# Side-chain chemistry at the interface of a minibinder and the ATP synthase epsilon chain

The site considered here, on the ATP synthase epsilon chain of an Actinomycetes bacterium, posed a problem of mixed chemistry. Its strands exposed nonpolar and aromatic side chains among charges of both signs, so a binder had to cover the former without stranding the latter. All structures and effects reported below were computed by prediction, not measured.

Target sequence: MPDNKIQVSLVTPEESIFKGETDSLVVPAISGALGILPGHMPIVARLSIGIVKIGKGGDARYFGIQRGYIEFLFNKVSILTERAVETEYGERDQVIQKLKEKYDILQEVTEETKKIARAMADIKSLED

Starting 64-residue minibinder: SEAEKEAMLEKLKKMAKELLRKNKDSPNYAEVAAQVYKQLRKVLGDPEKVFEVIAELFKEVMAQ

In silico complex, binder last:
């Protein structure tokens, strides 16, 4: 009856990062990690910077994202984010560094990149 | 001005809703939604307001 898979699209305005089926999806919602399974009710949620995990076990794929949104409807998930990079499982600071490396190499520094860098610098100064 | 900004937002919402509905069953739906997000972000500037508008649009697309 219900499919044991959900259709996942992870995109930025500039590129499609991942498209495929999965039976396991975890996203970094503002409220904490949110698991999406087949048959989940329709939902829209805001995402923080963090890791999107697609799949489980040794075949799992990890994507570091900046802020974004998730929409789930009719067993389809659309994850919209400003920036994304495939990565290994890691901490928030590792995700931020991977995003900086990808986007600094691929294009000129943008106002959005500067905002992220400033926010991280402010957080680090408080920890020191 | 505030009136011009509000008029632009209402126009953008209407266009966005129609575009999302038109692409509801498209394999490119997420890409369309990402462009809508990008345009809303430029107009609104505030991520919290973008989220509110996106949630509203999503509900309207779901209702058909």

The binder's second helix lay against target Val11, Pro13 and Leu80, and its third against target Val44, Arg46 and Tyr69. Each mutant was made from, and compared with, the best binder so far, termed the parent sequence. Mutations were made in pairs, so explanations for either one are inferences.

## 1. Arg41Thr and Phe58Lys

The Arg41Thr/Phe58Lys mutant was predicted to bind far more weakly than the parent sequence, and was discarded. In helix 2, Arg41 had formed a salt bridge with target Glu82; in helix 3, Phe58 had covered target Val44 and Glu71. Losing an ion pair and placing charge beside a valine could both have been costly, but the mutant could not be positioned reliably enough to tell.

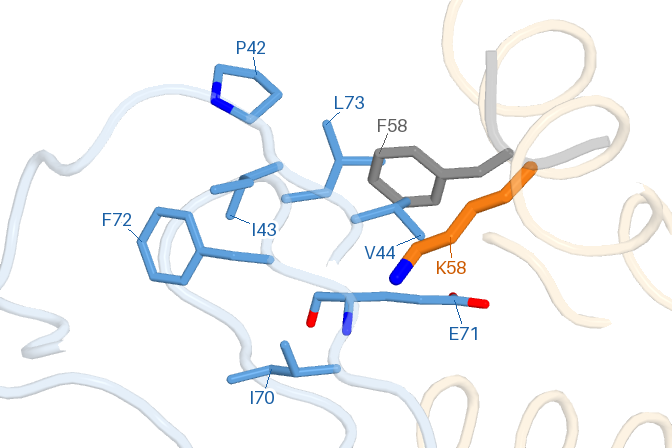
Phe58Lys laid onto the parent's pose near target Val44 and Glu71, with the old side chain gray, the new one orange and target residues blue. Dashes in these pictures mark polar contacts in a single prediction; a bond that most other predictions lack is treated as absent in the text.

## 2. Glu48Asp and Phe58Val

Glu48Asp and Phe58Val were expected to raise affinity greatly, and both were carried forward. In helix 3, the shorter acid at 48 exchanged a salt bridge with target Arg46 for one with Arg67. Val58 retained contact with target Val44 and Glu71 and added Tyr69. Smaller side chains may have seated the helix better, since binder Pro47 and Phe51 also gained contacts.

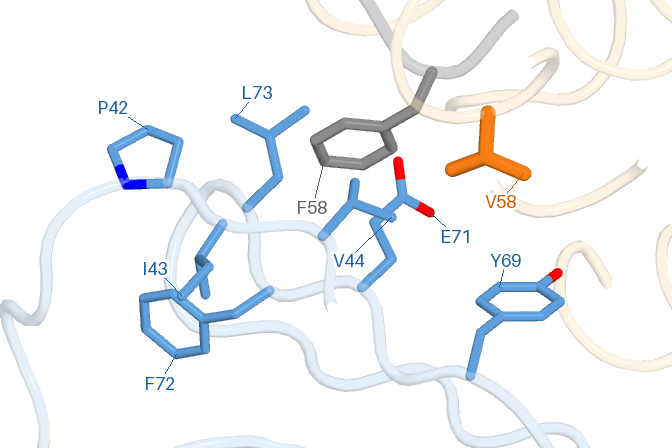
Phe58Val beside target Val44, Tyr69 and Glu71.

## 3. Ala55Val and Met62Gln

The next mutations were Ala55Val and Met62Gln. They were predicted to help binding, and entered the parent sequence. Ala55 had rested on target Arg46, whereas valine also reached Val44 and Tyr69, covering more nonpolar surface. Near the end of helix 3, Gln62 traded methionine's packing on target Pro42, Ile43 and Val44 for hydrogen bonds to Glu71 and the Phe72 backbone. Binder Asp48 now paired with both target arginines.

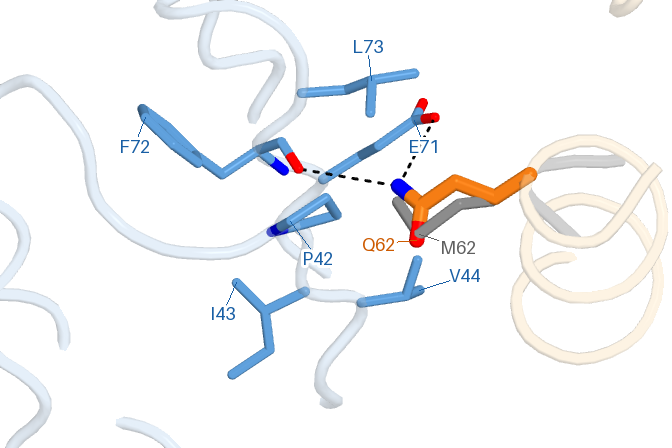
Met62Gln near target Glu71, Phe72 and Leu73.

## 4. Ala33Ile and Gln62Lys

When Ala33Ile and Gln62Lys were evaluated, the result was a far looser predicted binder, which was rejected. Ile33 in helix 2 packed against target Tyr69 and Leu80, which alanine had only grazed. Lys62 replaced glutamine's hydrogen bonds with a salt bridge to target Glu71. These apparently favorable contacts left the decline unexplained, although crowding at 33 was possible.

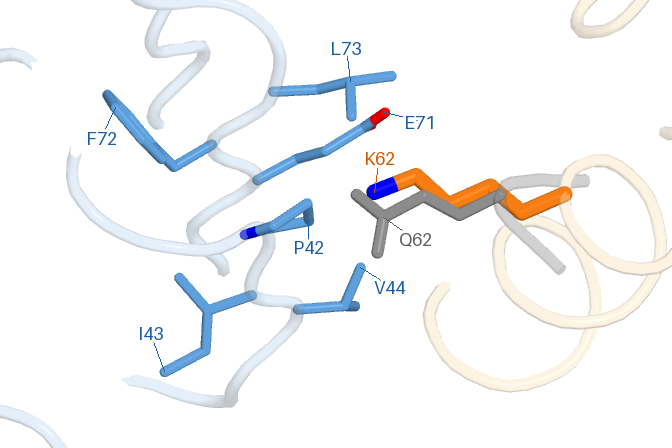
Gln62Lys near target Glu71 and Phe72.

## 5. Asp48Glu and Val55Glu

Against the parent sequence, the Asp48Glu/Val55Glu mutant bound more weakly in the prediction and was not retained. Glu48 preserved both arginine salt bridges. Glu55 gained its own to target Arg46 but gave up Val44 and Tyr69, suggesting that another ion pair was poor compensation for nonpolar packing.

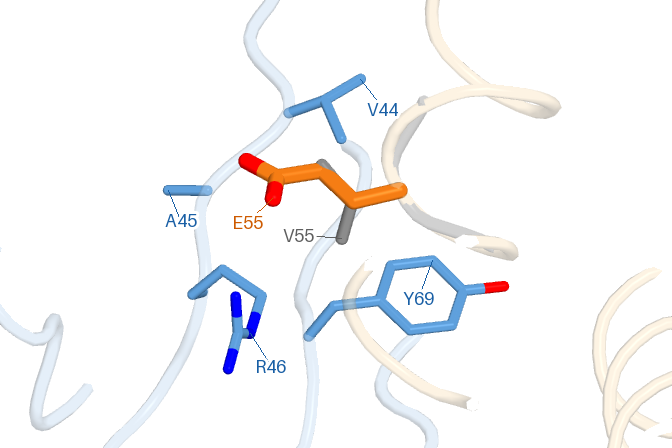
Val55Glu among target Val44, Arg46 and Tyr69.

## 6. Ala30Phe and Gln62Asp

Ala30Phe and Gln62Asp were expected to lower affinity sharply, leaving the parent sequence unchanged. Ala30 in helix 2 had sat on target Val11; the bulky ring lay on Ser9 and Ser78 instead, and binder Pro27 and Glu31 both lost their bonds to target Lys19. Asp62 put a negative charge beside target Glu71, probably turning a hydrogen bond into repulsion.

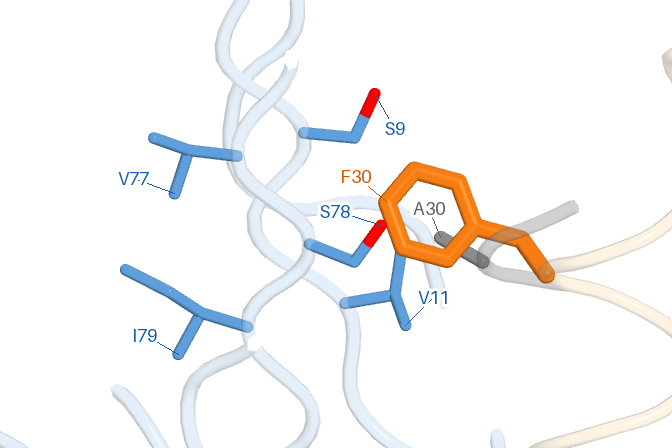
Ala30Phe near target Ser9, Val11 and Ser78.

## 7. Glu31Leu and Ala34Val

Glu31Leu and Ala34Val both altered helix 2. They were predicted to hurt binding and were dropped. Leu31 lost the salt bridge to target Lys19 and found no lasting partner, while the backbone hydrogen bond from binder Pro27 also disappeared. Val34 packed on target Pro13, which alanine had only brushed, but its bulk may have shifted the binder, as helix 3 lost some packing.

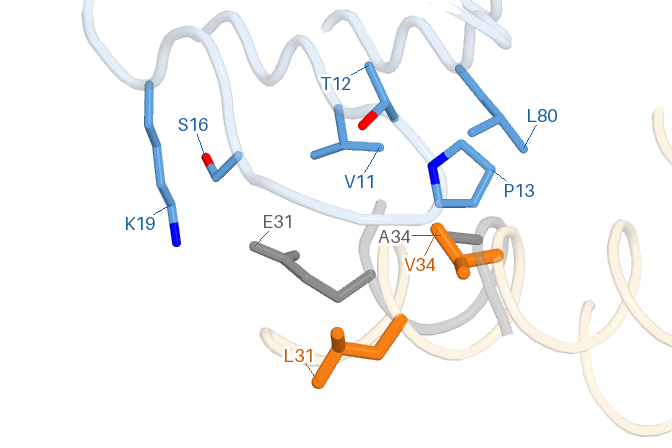
Ala34Val and Glu31Leu near target Pro13 and Lys19.

## 8. Leu20Phe and Glu52Asp

Evaluation of Leu20Phe with Glu52Asp gave a tighter predicted binder, which became the parent sequence. Position 20, in helix 1, made no stable target contact with either side chain. In helix 3, Glu52 had scarcely reached target Arg46, whereas Asp52 formed a salt bridge, and the Asp48 backbone gained a hydrogen bond to the same arginine. This network was the likelier source of the gain, though an indirect effect of Phe20 remained possible.

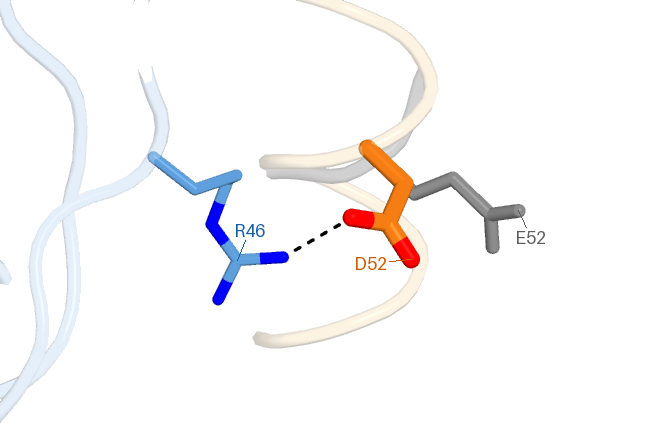
Glu52Asp beside target Arg46.

## 9. Arg41Lys and Asp48Glu

The Arg41Lys/Asp48Glu mutant and the parent sequence were predicted to bind about equally, so the parent was kept. Lys41 lost the salt bridge to target Glu82. Glu48 lost the backbone hydrogen bond but still paired with target Arg46 and Arg67. Neither lost interaction appeared essential.

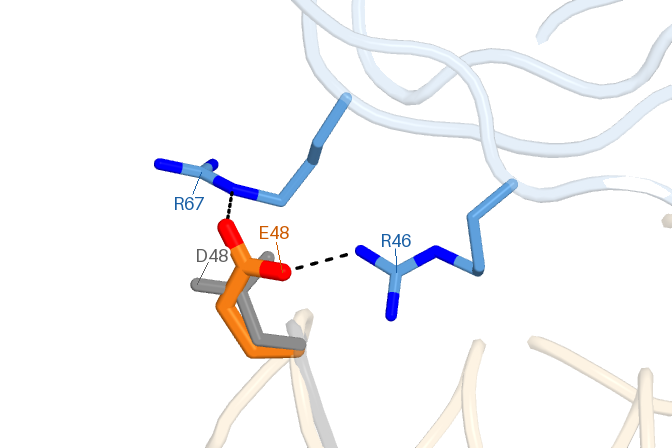
Asp48Glu with target Arg46 and Arg67.

## 10. Tyr29Phe and Ile54Phe

Tyr29Phe and Ile54Phe were expected to reduce affinity severely and were rejected. Without its hydroxyl, residue 29 in helix 2 could no longer hydrogen-bond to target Glu71, and it also left Ser78. Phe54 in helix 3 added target Leu80 to its Tyr69 contact, but neighboring Val55 lost Tyr69. The missing hydroxyl, crowding by the new ring, or both could have been responsible.

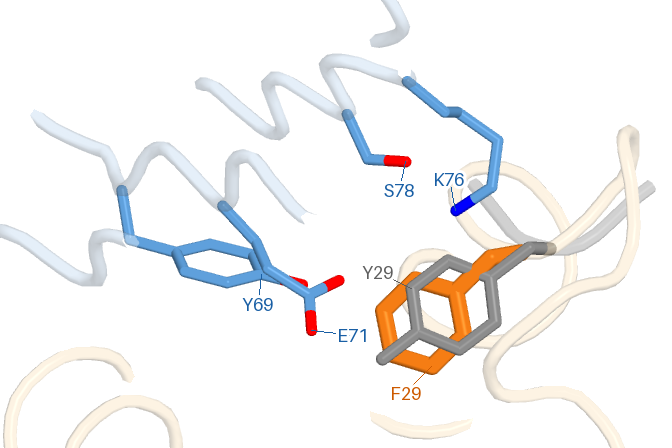
Tyr29Phe near target Glu71 and Ser78.

## 11. Glu31Lys and Val55Ala

Glu31Lys was combined with Val55Ala. The pair was predicted to hurt binding badly and was set aside. Charge reversal at 31 removed the salt bridge to target Lys19, possibly repelling it, and binder Pro27 again lost its hydrogen bond. Ala55 reached only target Arg46, giving up Val44 and Tyr69 as glutamate had.

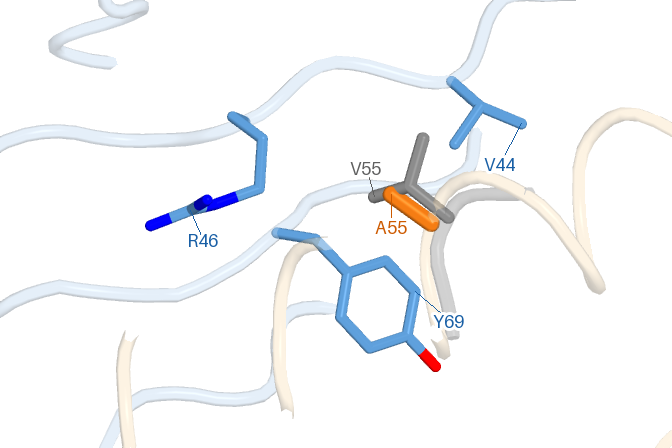
Val55Ala with target Val44, Arg46 and Tyr69.

## 12. Tyr37Phe and Ile54Met

With Tyr37Phe and Ile54Met, the modelled binder was about as tight as the parent sequence, which was retained. Phe37 in helix 2 packed on target Pro13 and Leu80 as tyrosine had, so the ring seemed sufficient. Met54 preserved nonpolar contact with target Tyr69. Binder Arg41 switched from target Glu82 to Glu14 without evident cost.

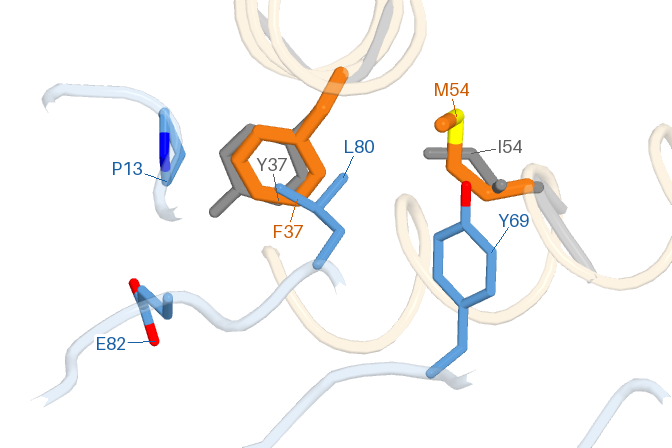
Tyr37Phe and Ile54Met near target Pro13, Tyr69 and Leu80.

## 13. Lys38Ile and Pro47Tyr

Compared with the parent sequence, the Lys38Ile/Pro47Tyr mutant was predicted to bind more weakly and was discarded. Ile38 in helix 2 still touched target Pro13 but could not donate lysine's hydrogen bond to its backbone. Tyr47 kept proline's contacts with target Arg67 and Glu82, yet may have disturbed the start of helix 3, since binder Asp48 and Phe51 each lost some packing.

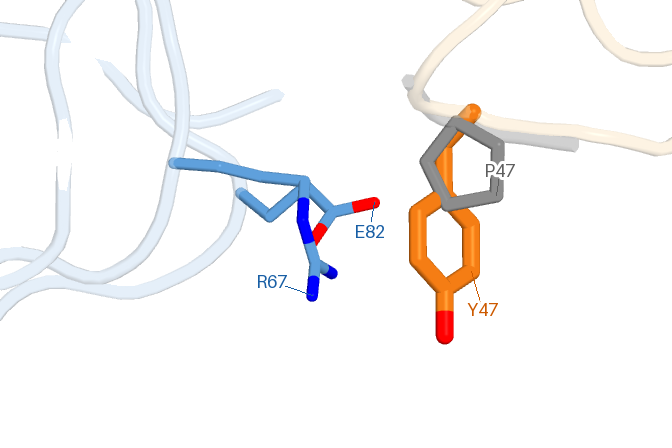
Pro47Tyr beside target Arg67 and Glu82.

## 14. Pro27Ser and Ala34Ser

Pro27Ser and Ala34Ser were expected to lower affinity greatly and were not adopted. Ser27 lost the backbone hydrogen bond to target Lys19, perhaps because proline had held the loop in shape. Ser34 remained in marginal contact, like alanine, but brought a hydroxyl near nonpolar target Pro13 and Leu80, where it may have lacked a partner.

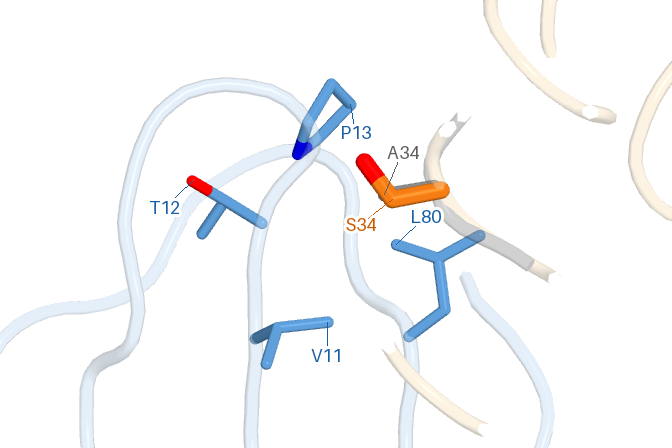
Ala34Ser near target Val11, Pro13 and Leu80.

## 15. Ile54Thr and Gln62Phe

Ile54Thr and Gln62Phe both lay in helix 3. They were predicted to hurt binding, and the parent sequence stood. Thr54 still met target Tyr69, though with a smaller, more polar side chain. Phe62 spread across target Pro42, Ile43, Val44, Glu71 and Leu73 but forfeited the hydrogen bond to Glu71. Broader contact apparently did not offset these changes.

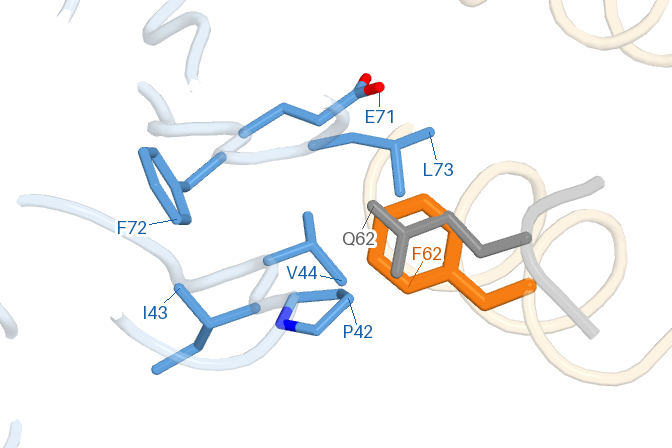
Gln62Phe near target Pro42, Val44, Glu71 and Leu73.

## 16. Glu31Gln and Lys59Phe

Evaluation of Glu31Gln with Lys59Phe gave a binder predicted to be about as tight as the parent sequence, which was kept. Phe59 in helix 3 rested on target Val44, as lysine had. Gln31 lost the salt bridge to target Lys19, suggesting that this pair was dispensable. Unlike in the Leu31 and Lys31 mutants, the hydrogen bond from binder Pro27 survived.

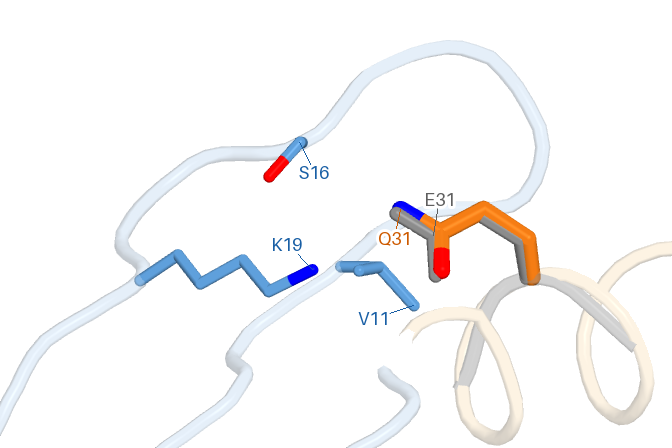
Glu31Gln near target Val11, Ser16 and Lys19.

## What the target favored

The best design was mutant 8, carrying Leu20Phe, Glu48Asp, Glu52Asp, Ala55Val, Phe58Val and Met62Gln. It was predicted to bind far more tightly than the starting design, with a confidently modelled interface.

Final sequence: SEAEKEAMLEKLKKMAKELFRKNKDSPNYAEVAAQVYKQLRKVLGDPDKVFDVIVELVKEVQAQ

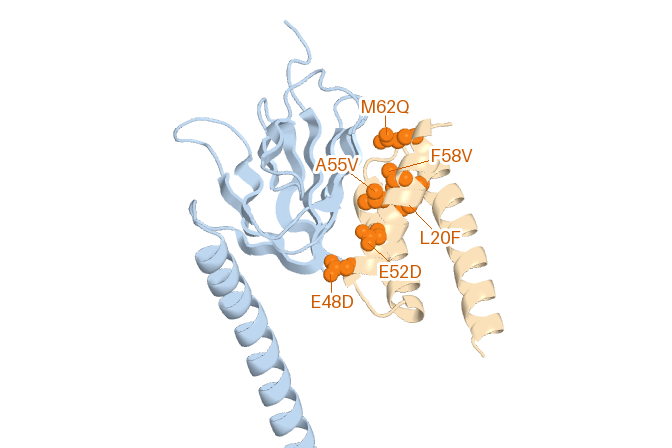
The final complex, with the target pale blue, the binder pale orange and side chains differing from the start as orange spheres.

The predictions favored a nonpolar center on helix 3, with binder Phe51, Ile54, Val55 and Val58 covering target Val44 and Tyr69. Phe51 made the broadest contact but was never varied, and methionine was tolerated at 54. Beside this center, they favored acids facing target Arg46 and Arg67: aspartate at 52 and either acid at 48. Target Glu71 appeared best served by neutral hydrogen-bond donors, binder Tyr29 and Gln62.

Elsewhere on the binder, the predictions favored alanine at 30 and 34, an aromatic ring at 37, lysine at 38 and proline at 27 and 47. Every mutant that lost the Pro27 hydrogen bond to target Lys19 fared worse, whereas the salt bridges from Glu31 and Arg41 seemed dispensable. Subject to the pairing of mutations, the predictions argued against added bulk at 30, 33 and 34, alanine or glutamate at 55, leucine or lysine at 31, and charged or aromatic residues at 62.